A helical minibinder against a Myxococcales STAS/SEC14 domain

The target, a STAS/SEC14 domain-containing protein from a Myxococcales bacterium: MGDEPDLDYRCTWARHGVAAVVTSRGRMRGQVAFDLYLEVVNSALEDPEVCAIVSDVRGATQLPSVNDCIRFAKAASANPKGLRVRRSAAVTADTHPLMSVLLRIIASGSRFFPERRVFANDLEGAIAWANQVTPSEPPARDNTT

The starting binder, 63 residues long: MRRDEDELSRRERGMARFVRIARSLLRRTRENLRRRGDSEEVIERELERLRRFLEQLFFFFFF

Backbone model:
């Protein structure tokens, strides 16, 4: 009987309309798991019809340390592919009364400004909501007003 | 100019603030459940649910 693999984090994606449904399972520990998540999202964003992300994170666990969070946030904020995302949904296992406060804090610490929404245990609703946008007009890179 | 670096630092502090608030929320929830007299088994189950929810929300900082 063999030992369990060291890495127990898995991340995949599948396209549903204009949304990439990114599914995370296991412990998101360390740089390897974070890099895998970013690689999966970046791969999905290579499809020009994808302009929404639905992160099904019901199977993902472990909150990183404060220092790890800062490092991962810097790497994610430097990723230019995030500018193409117009809607970002998270499918969570539960909800909390302080949800709106928590989402406001998340928005204040983020570089990208998609419309964000949480769907408690409701993947189908998240996909439907994410598909209400179209890949019609990319943001202007050199907007001189 | 240092304006872009200052804004990145503010975003980093916002993410760190989320983690500190999440840990504080877990700590206060444990204290409240103990004050109600809940068993240790119930307390740990409720904290695990809350921890998982907070960890799942953290993914929003990536996008």
């Amino acid at each position: 009987m063999g030992d369990e693999p060291d890495l127990d984090y898995r991340c995949t994606w599948a396209r549903h309309g204009v949304a990439a449904v990114v599914t995370s399972r296991g412990r998101m520990r360390g740089q390897v798991a974070f890099d895998l998540y970013l690689e999966v999202v970046n791969s999905a964003l290579e499809d020009p019809e994808v302009c929404a992300i639905v992160s099904d994170v019901r199977g993902a666990t472990q909150l990183p340390s404060v220092n790890d969070c800062i490092r991962f946030a810097k790497a994610a904020s430097a990723n230019p592919k995030g500018l193409r995302v117009r809607r970002s949904a998270a499918v969570t296992a539960d909800t909390h009364p302080l949800m709106s406060v928590l989402l406001r804090i998340i928005a204040s610490g983020s570089r990208f400004f998609p419309e964000r929404r949480v769907f408690a245990n409701d993947l189908e609703g998240a996909i439907a909501w994410a598909n209400q946008v179209t890949p019609s007009e990319p943001p202007a890179r050199d907007n001189t007003t | 100019m240092r304006r872009d670096e200052d804004e990145l630092s503010r975003r980093e502090r916002g993410m760190a603030r989320f983690v500190r608030i999440a840990r504080s929320l877990l700590r206060r929830t444990r204290e409240n459940l103990r004050r109600r007299g809940d068993s240790e088994e119930v307390i740990e189950r409720e904290l695990e649910r809350l921890r998982r929810f907070l960890e799942q929300l953290f993914f929003f900082f990536f996008f």

The site is largely hydrophobic. Target helices contribute F34, Y37, C69, F72, A73, L102, I105 and I106, and strands contribute A90, R116 and V118. The binder meets it with two helices, the second running into a tail of phenylalanines. Nothing here comes from an assay: every structure and every effect on binding is a model's prediction. Each round modifies the reference, meaning the best design so far. Substitutions always name binder residues.

1. F61N and F62L alter the tail, where F61 touches target I106 and G109, and F62 lies against target F34, Y37, F72 and A76. The pair is expected to weaken binding. No reliable pose emerges. Lost aromatic packing may be responsible, but the two effects cannot be separated.

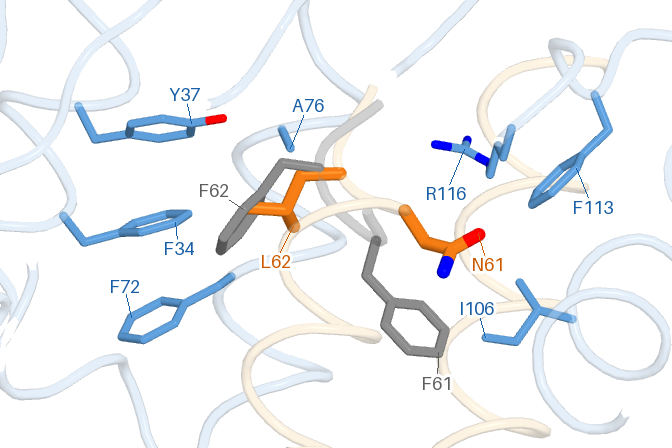
F61N and F62L near target F34, Y37, F72, I106 and R116, with old side chains gray, new ones orange and target residues blue. Only one of the repeated predictions is pictured each time, with dashes for its possible hydrogen bonds; the text follows the consensus of the predictions, so the two can differ.

2. R23L, F53G and F62M come next. R23 grazes target P64 to V66, F53 covers target D94 to H96 and M99, and F62 occupies its aromatic pocket. Should these be adopted, the target is predicted to be held more weakly. Again the pose is uncertain. Glycine removes a broad contact and favors helices poorly, making it a plausible contributor.

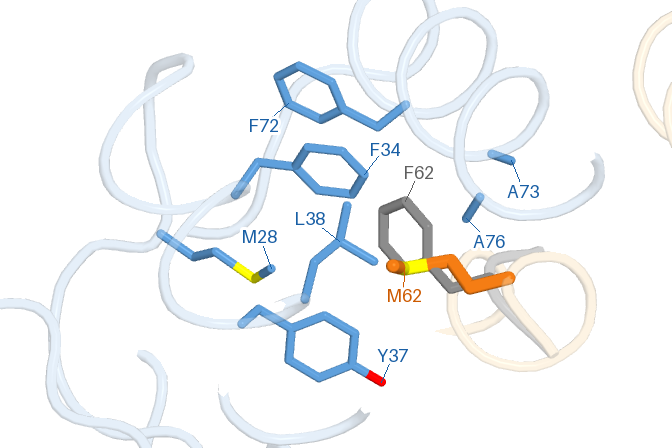
F62M beside target F34, Y37, F72 and A76.

3. F18A, F60A and F62L replace three rings. F18 touches target L102, I105 and I106, F60 lies on the target's strands around A90 and V118, and F62 sits by target Y37 and F72. For binding, the set is predicted to be beneficial, and it becomes the reference. The pose shifts: A18 touches target I106, A60 target A90, and L62 target F72 and A73. Binder F61 now occupies the strand surface. Less bulk may let the binder seat better, though no single substitution can be credited.

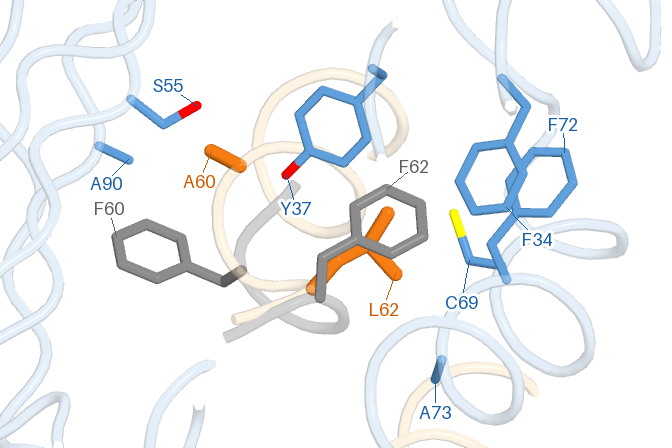
F60A and F62L among target F34, Y37, F72, A73 and A90.

4. L57F, F59I and F63L reshuffle hydrophobic groups. L57 touches target L102, F59 target M28, Y37 and V57, and F63 a patch around target L38 and V41. The variant is predicted to bind about as well as the reference, which stays. F57 also reaches target L103, I106 and V118, and I59 remains well packed, while L63 of the binder covers less than its predecessor. Gains and losses may cancel.

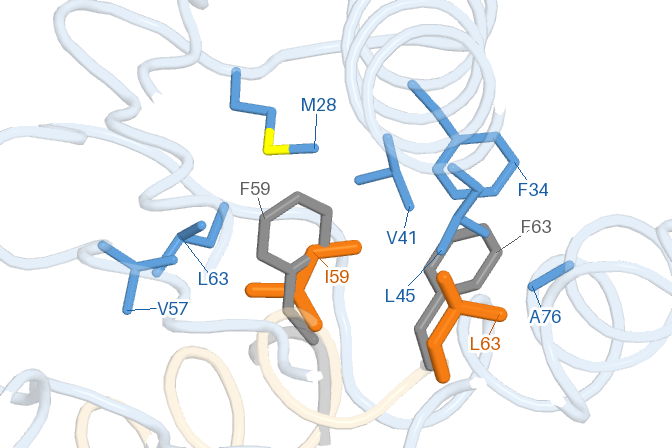
F59I and F63L with target M28, F34, V41, V57 and A76.

5. R11H and F59Y change an arginine lying on target F113 and P114, and the ring beside target M28 and Y37. They are expected to leave binding about as it is, and are not kept. H11 retains only the F113 contact. Y59 preserves the ring's packing and hydrogen-bonds to target S24, so the pocket seems to accept a hydroxyl without evident reward.

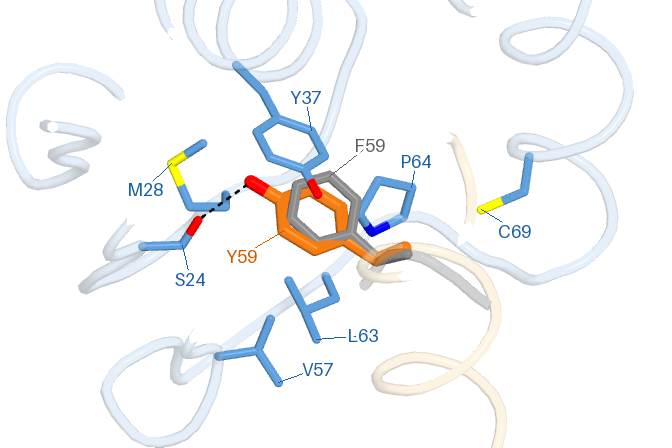
F59Y with target S24, M28, Y37 and V57.

6. E55Y replaces a glutamate resting on target P64 and S65, while F59M replaces the same pocket ring. With both adopted, the target is predicted to be held far more weakly. Y55 moves against target M28, L63 and P64. M59 keeps target M28 and Y37 but loses V57, L63 and P64. Flexible methionine may fill the pocket poorly, or the tyrosine may intrude.

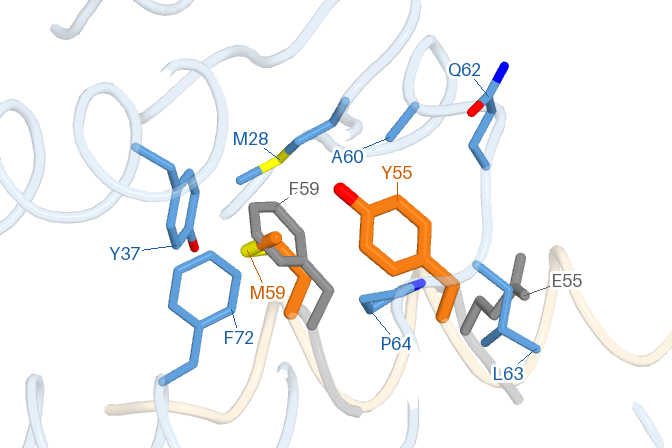
E55Y and F59M near target M28, Y37, L63 and P64.

7. R3F and R52I remove two peripheral arginines: R3 has no lasting contact, and R52 only brushes target T61. The computed effect on binding is detrimental. F3 finds target F112, but I52 has no steady partner. The contacts do not explain the decline; exposing hydrophobic groups in place of charges is one possible cost.

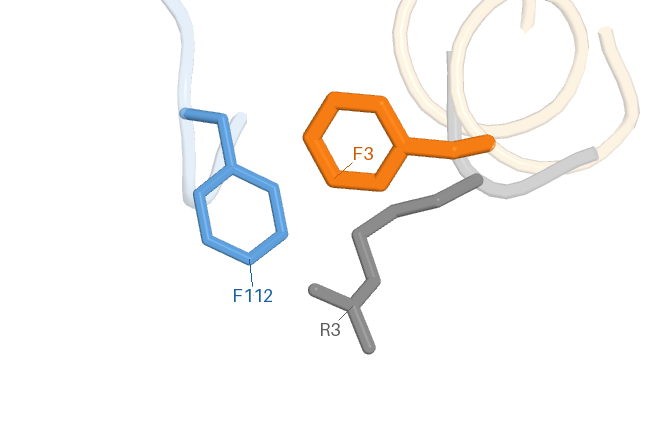
R3F beside target F112.

8. L25I and F61Y are conservative substitutions. L25 touches target L98, while F61 spans target S88 to A90, L103, R116 and V118. This variant is a weaker predicted binder than the reference. I25 only skims target L98 and L102. Y61 touches target L103, I106 and R116 but loses most strand contacts and the backbone hydrogen bond to R116, suggesting that the longer side chain fits awkwardly.

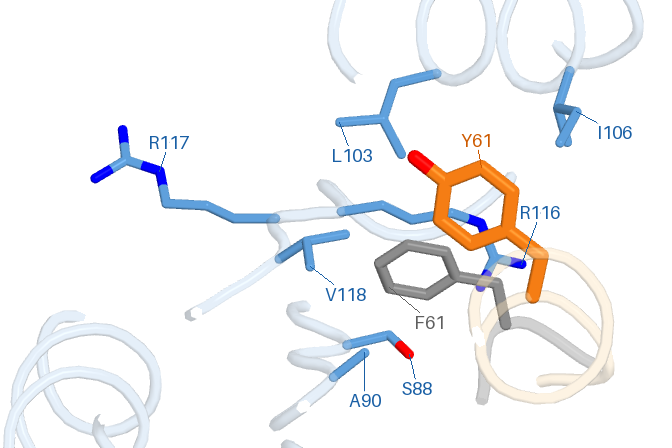
F61Y with target A90, L103, I106, R116 and V118.

9. G14A adds a methyl group where there is no stable contact, and L62F enlarges the residue touching target F72 and A73. Together they are expected to weaken binding greatly. No dependable pose is found. The shifted tail may no longer have room for a ring at 62, although this round alone cannot establish that.

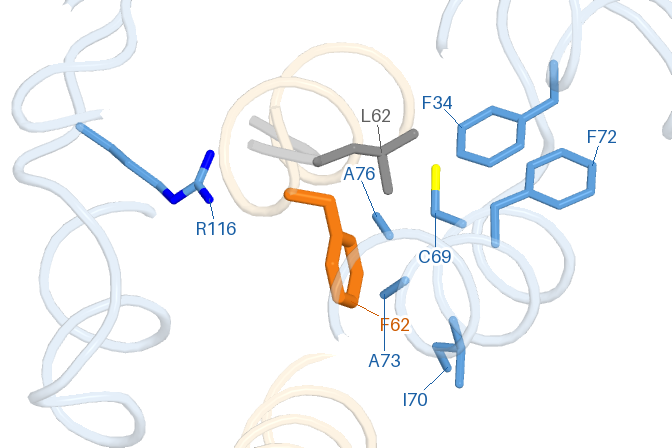
L62F among target F34, C69, F72 and A73.

10. E12D, E55N and A60Y alter residues that touch, respectively, target K74, target P64 and S65, and target A90. Should they be adopted, the modelled hold on the target becomes far weaker. The binder cannot be placed with confidence. Tyrosine may crowd the strands, and aspartate and asparagine both favor helices less than glutamate does.

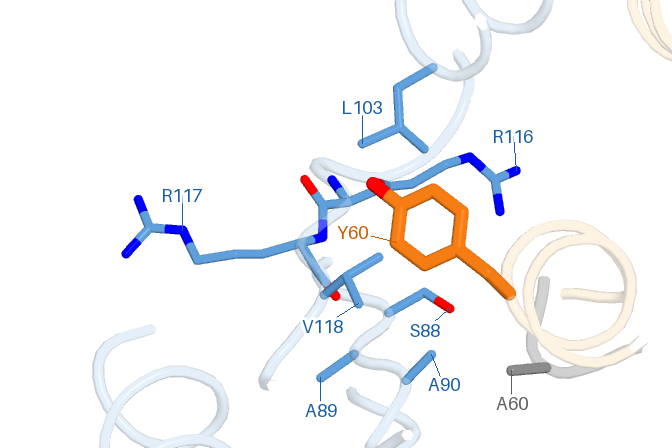
A60Y near target S88, A90, R116 and V118.

11. A16R, D38F and L62F are combined. A16 touches target I70, D38 is a loop residue without steady contact, and L62 adjoins target F72 and A73. The combination is predicted to be strongly detrimental, and the pose is unresolved. L62F is shared with round 9, which increases suspicion of the ring.

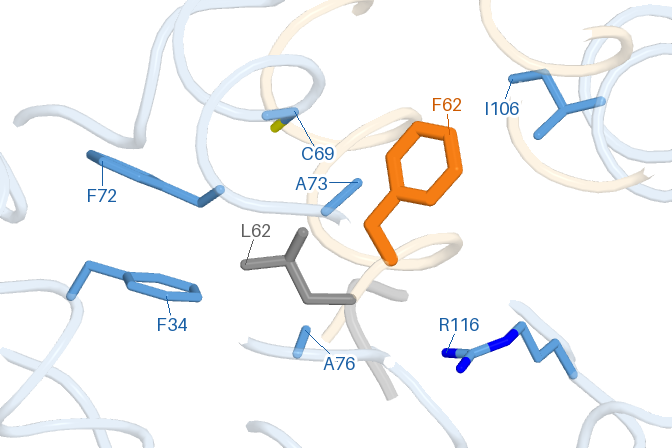
L62F with target F34, F72, A73 and A76.

12. D6S changes a residue with no regular partner, and F61N replaces the ring on the target's strands. The variant is a stronger predicted binder and becomes the reference. S6 stays out of contact. N61 gives up most of the packing but keeps target L103, retains the backbone hydrogen bond to target R116, and adds another to that residue. This polar pairing probably helps, though D6S may contribute. F61N also featured in round 1, so its value may depend on the pose reached in round 3.

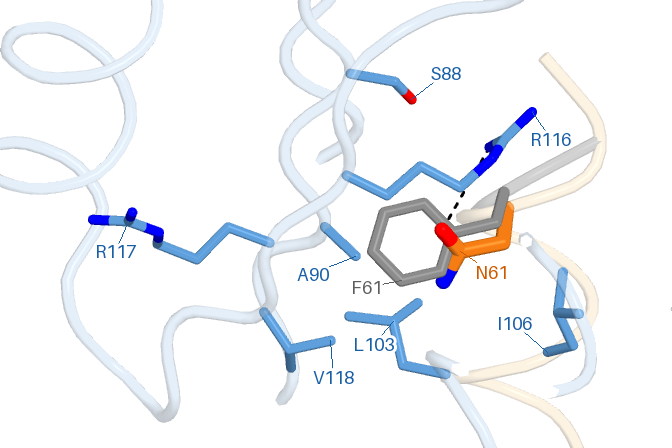
F61N with target A90, L103, R116 and V118.

13. R17A, A18G and L62K are tried together. R17 and A18 rest on target I105, A18 also on I106, and L62 on target C69, F72 and A73. They are expected to weaken binding. A17 and G18 hardly reach the target helix, K62 brings a charge among target F34, Y37 and F72, and binder N61 loses its added hydrogen bond. Any of these could be costly.

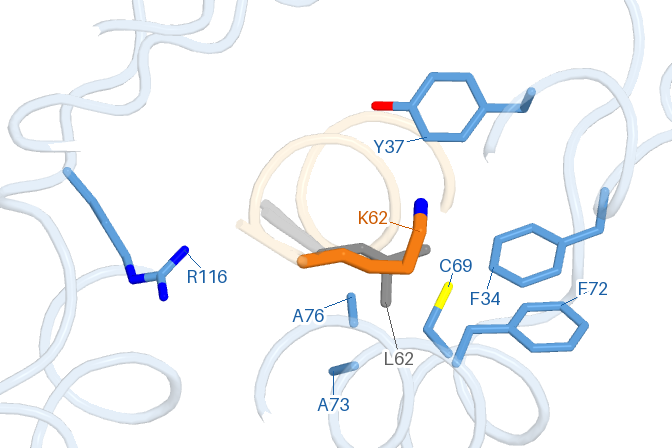
L62K among target F34, Y37, F72 and A73.

14. G14A and L47V change a glycine now grazing target I105 and S108, and a leucine without steady contact. With them, the target is predicted to be held more tightly, and both enter the reference. A14 lightly touches target I105, I106, S108 and G109, while V47 still has no partner. Contacts change little, so alanine may act by stabilizing the first helix. The result also points toward L62F as the liability in round 9.

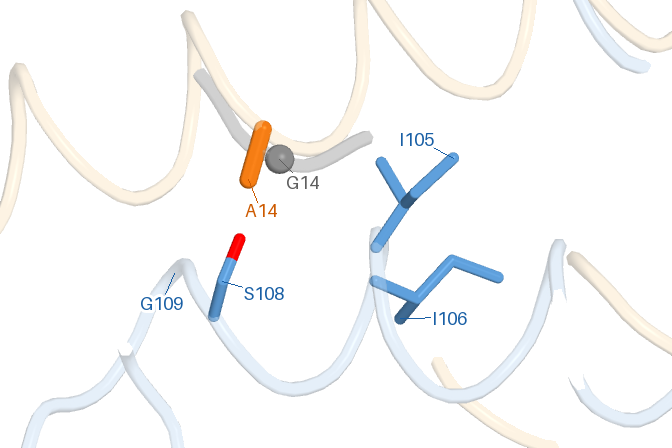
G14A facing target I105, I106, S108 and G109.

15. R2Q, E55T and Q56N shorten three polar residues. R2 brushes target P80, E55 rests on target P64 and S65, and Q56 hydrogen-bonds to the backbone of target V57 and A93. The predicted effect is strongly detrimental. Q2 skims target L83 and T55 touches target L63 and P64. N56 loses both hydrogen bonds, probably because it is one methylene too short.

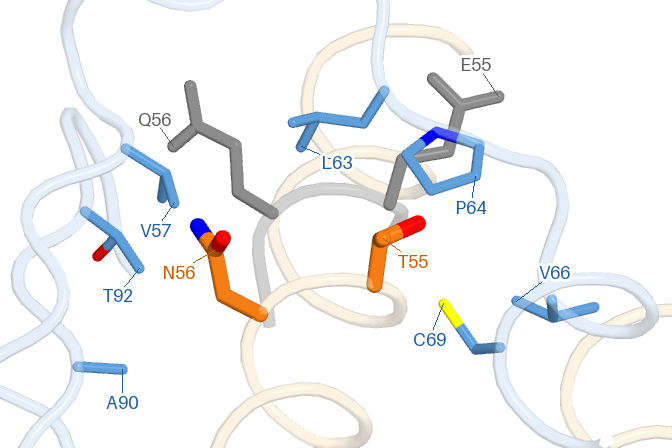
E55T and Q56N near target V57, L63, P64 and T92.

16. N61F and L62F restore two original rings. N61 hydrogen-bonds to target R116, and L62 touches target F34, C69, F72 and A73. The variant is a far weaker predicted binder than the reference. F61 spreads across the strands without those hydrogen bonds, and F62 adds target Y37. Meanwhile binder R17 and A18 lose target I105, suggesting that a bulkier tail unseats the first helix.

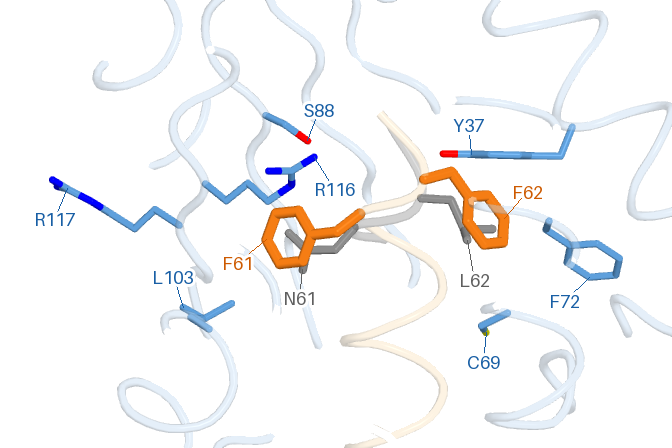
N61F and L62F with target Y37, F72, L103 and R116.

17. R23Y and F53I replace an arginine barely reaching target N67 and a ring covering target T92, D94 to H96 and M99. They are expected to leave binding roughly unchanged, so the reference stands. Y23 packs against target V66 and N67, while I53 retains only target D94 and M99. One change may offset the other.

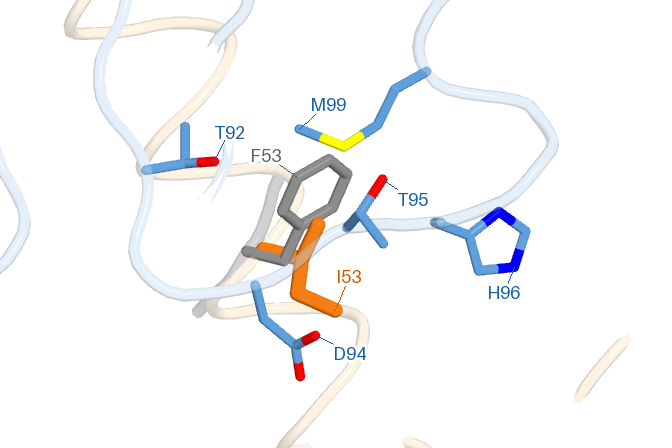
F53I with target T92, D94, H96 and M99.

The best design is that of round 14. It carries D6S, G14A, F18A, L47V, F60A, F61N and F62L, has a confidently modelled interface, and is predicted to bind far better than the start.

Its sequence: MRRDESELSRRERAMARAVRIARSLLRRTRENLRRRGDSEEVIEREVERLRRFLEQLFFANLF

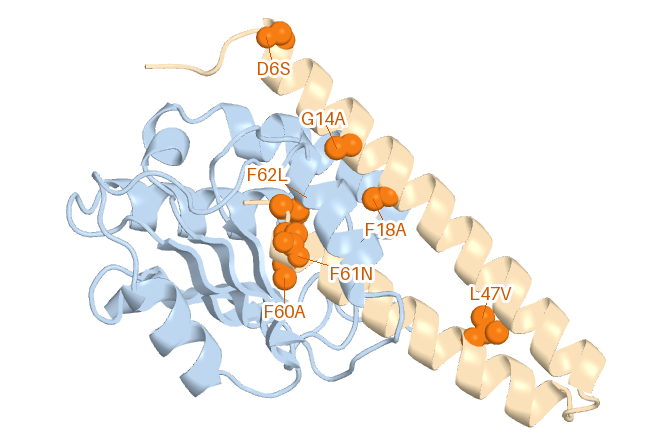
The final complex, with the target pale blue, the binder pale orange and side chains that differ from the start as orange spheres.

The predictions favor a hydrophobic tail of carefully limited bulk, although every inference rests on grouped substitutions. Binder F58, F59, L62 and F63 carry much of the packing. Position 59 accepts phenylalanine, tyrosine or isoleucine against target M28 and V57. Position 62 does best with leucine beside target F72, and position 60 with alanine over target A90. In that setting, asparagine at 61 suits target R116.

Further up the second helix, the favored design keeps glutamate at 55, glutamine at 56 to reach the target's backbone, hydrophobic residues at 53 and 57, and R49 in a salt bridge with target D94. On the first helix, alanines at 14 and 18 suit the surface around target I105 and I106, while M15 and V19 cover target I70.

The predictions disfavor rings returned to positions 60 to 62, a charge at 62, a shorter side chain at 56, and glycine at helical contact positions. Additional contacts alone do not reliably improve predicted binding.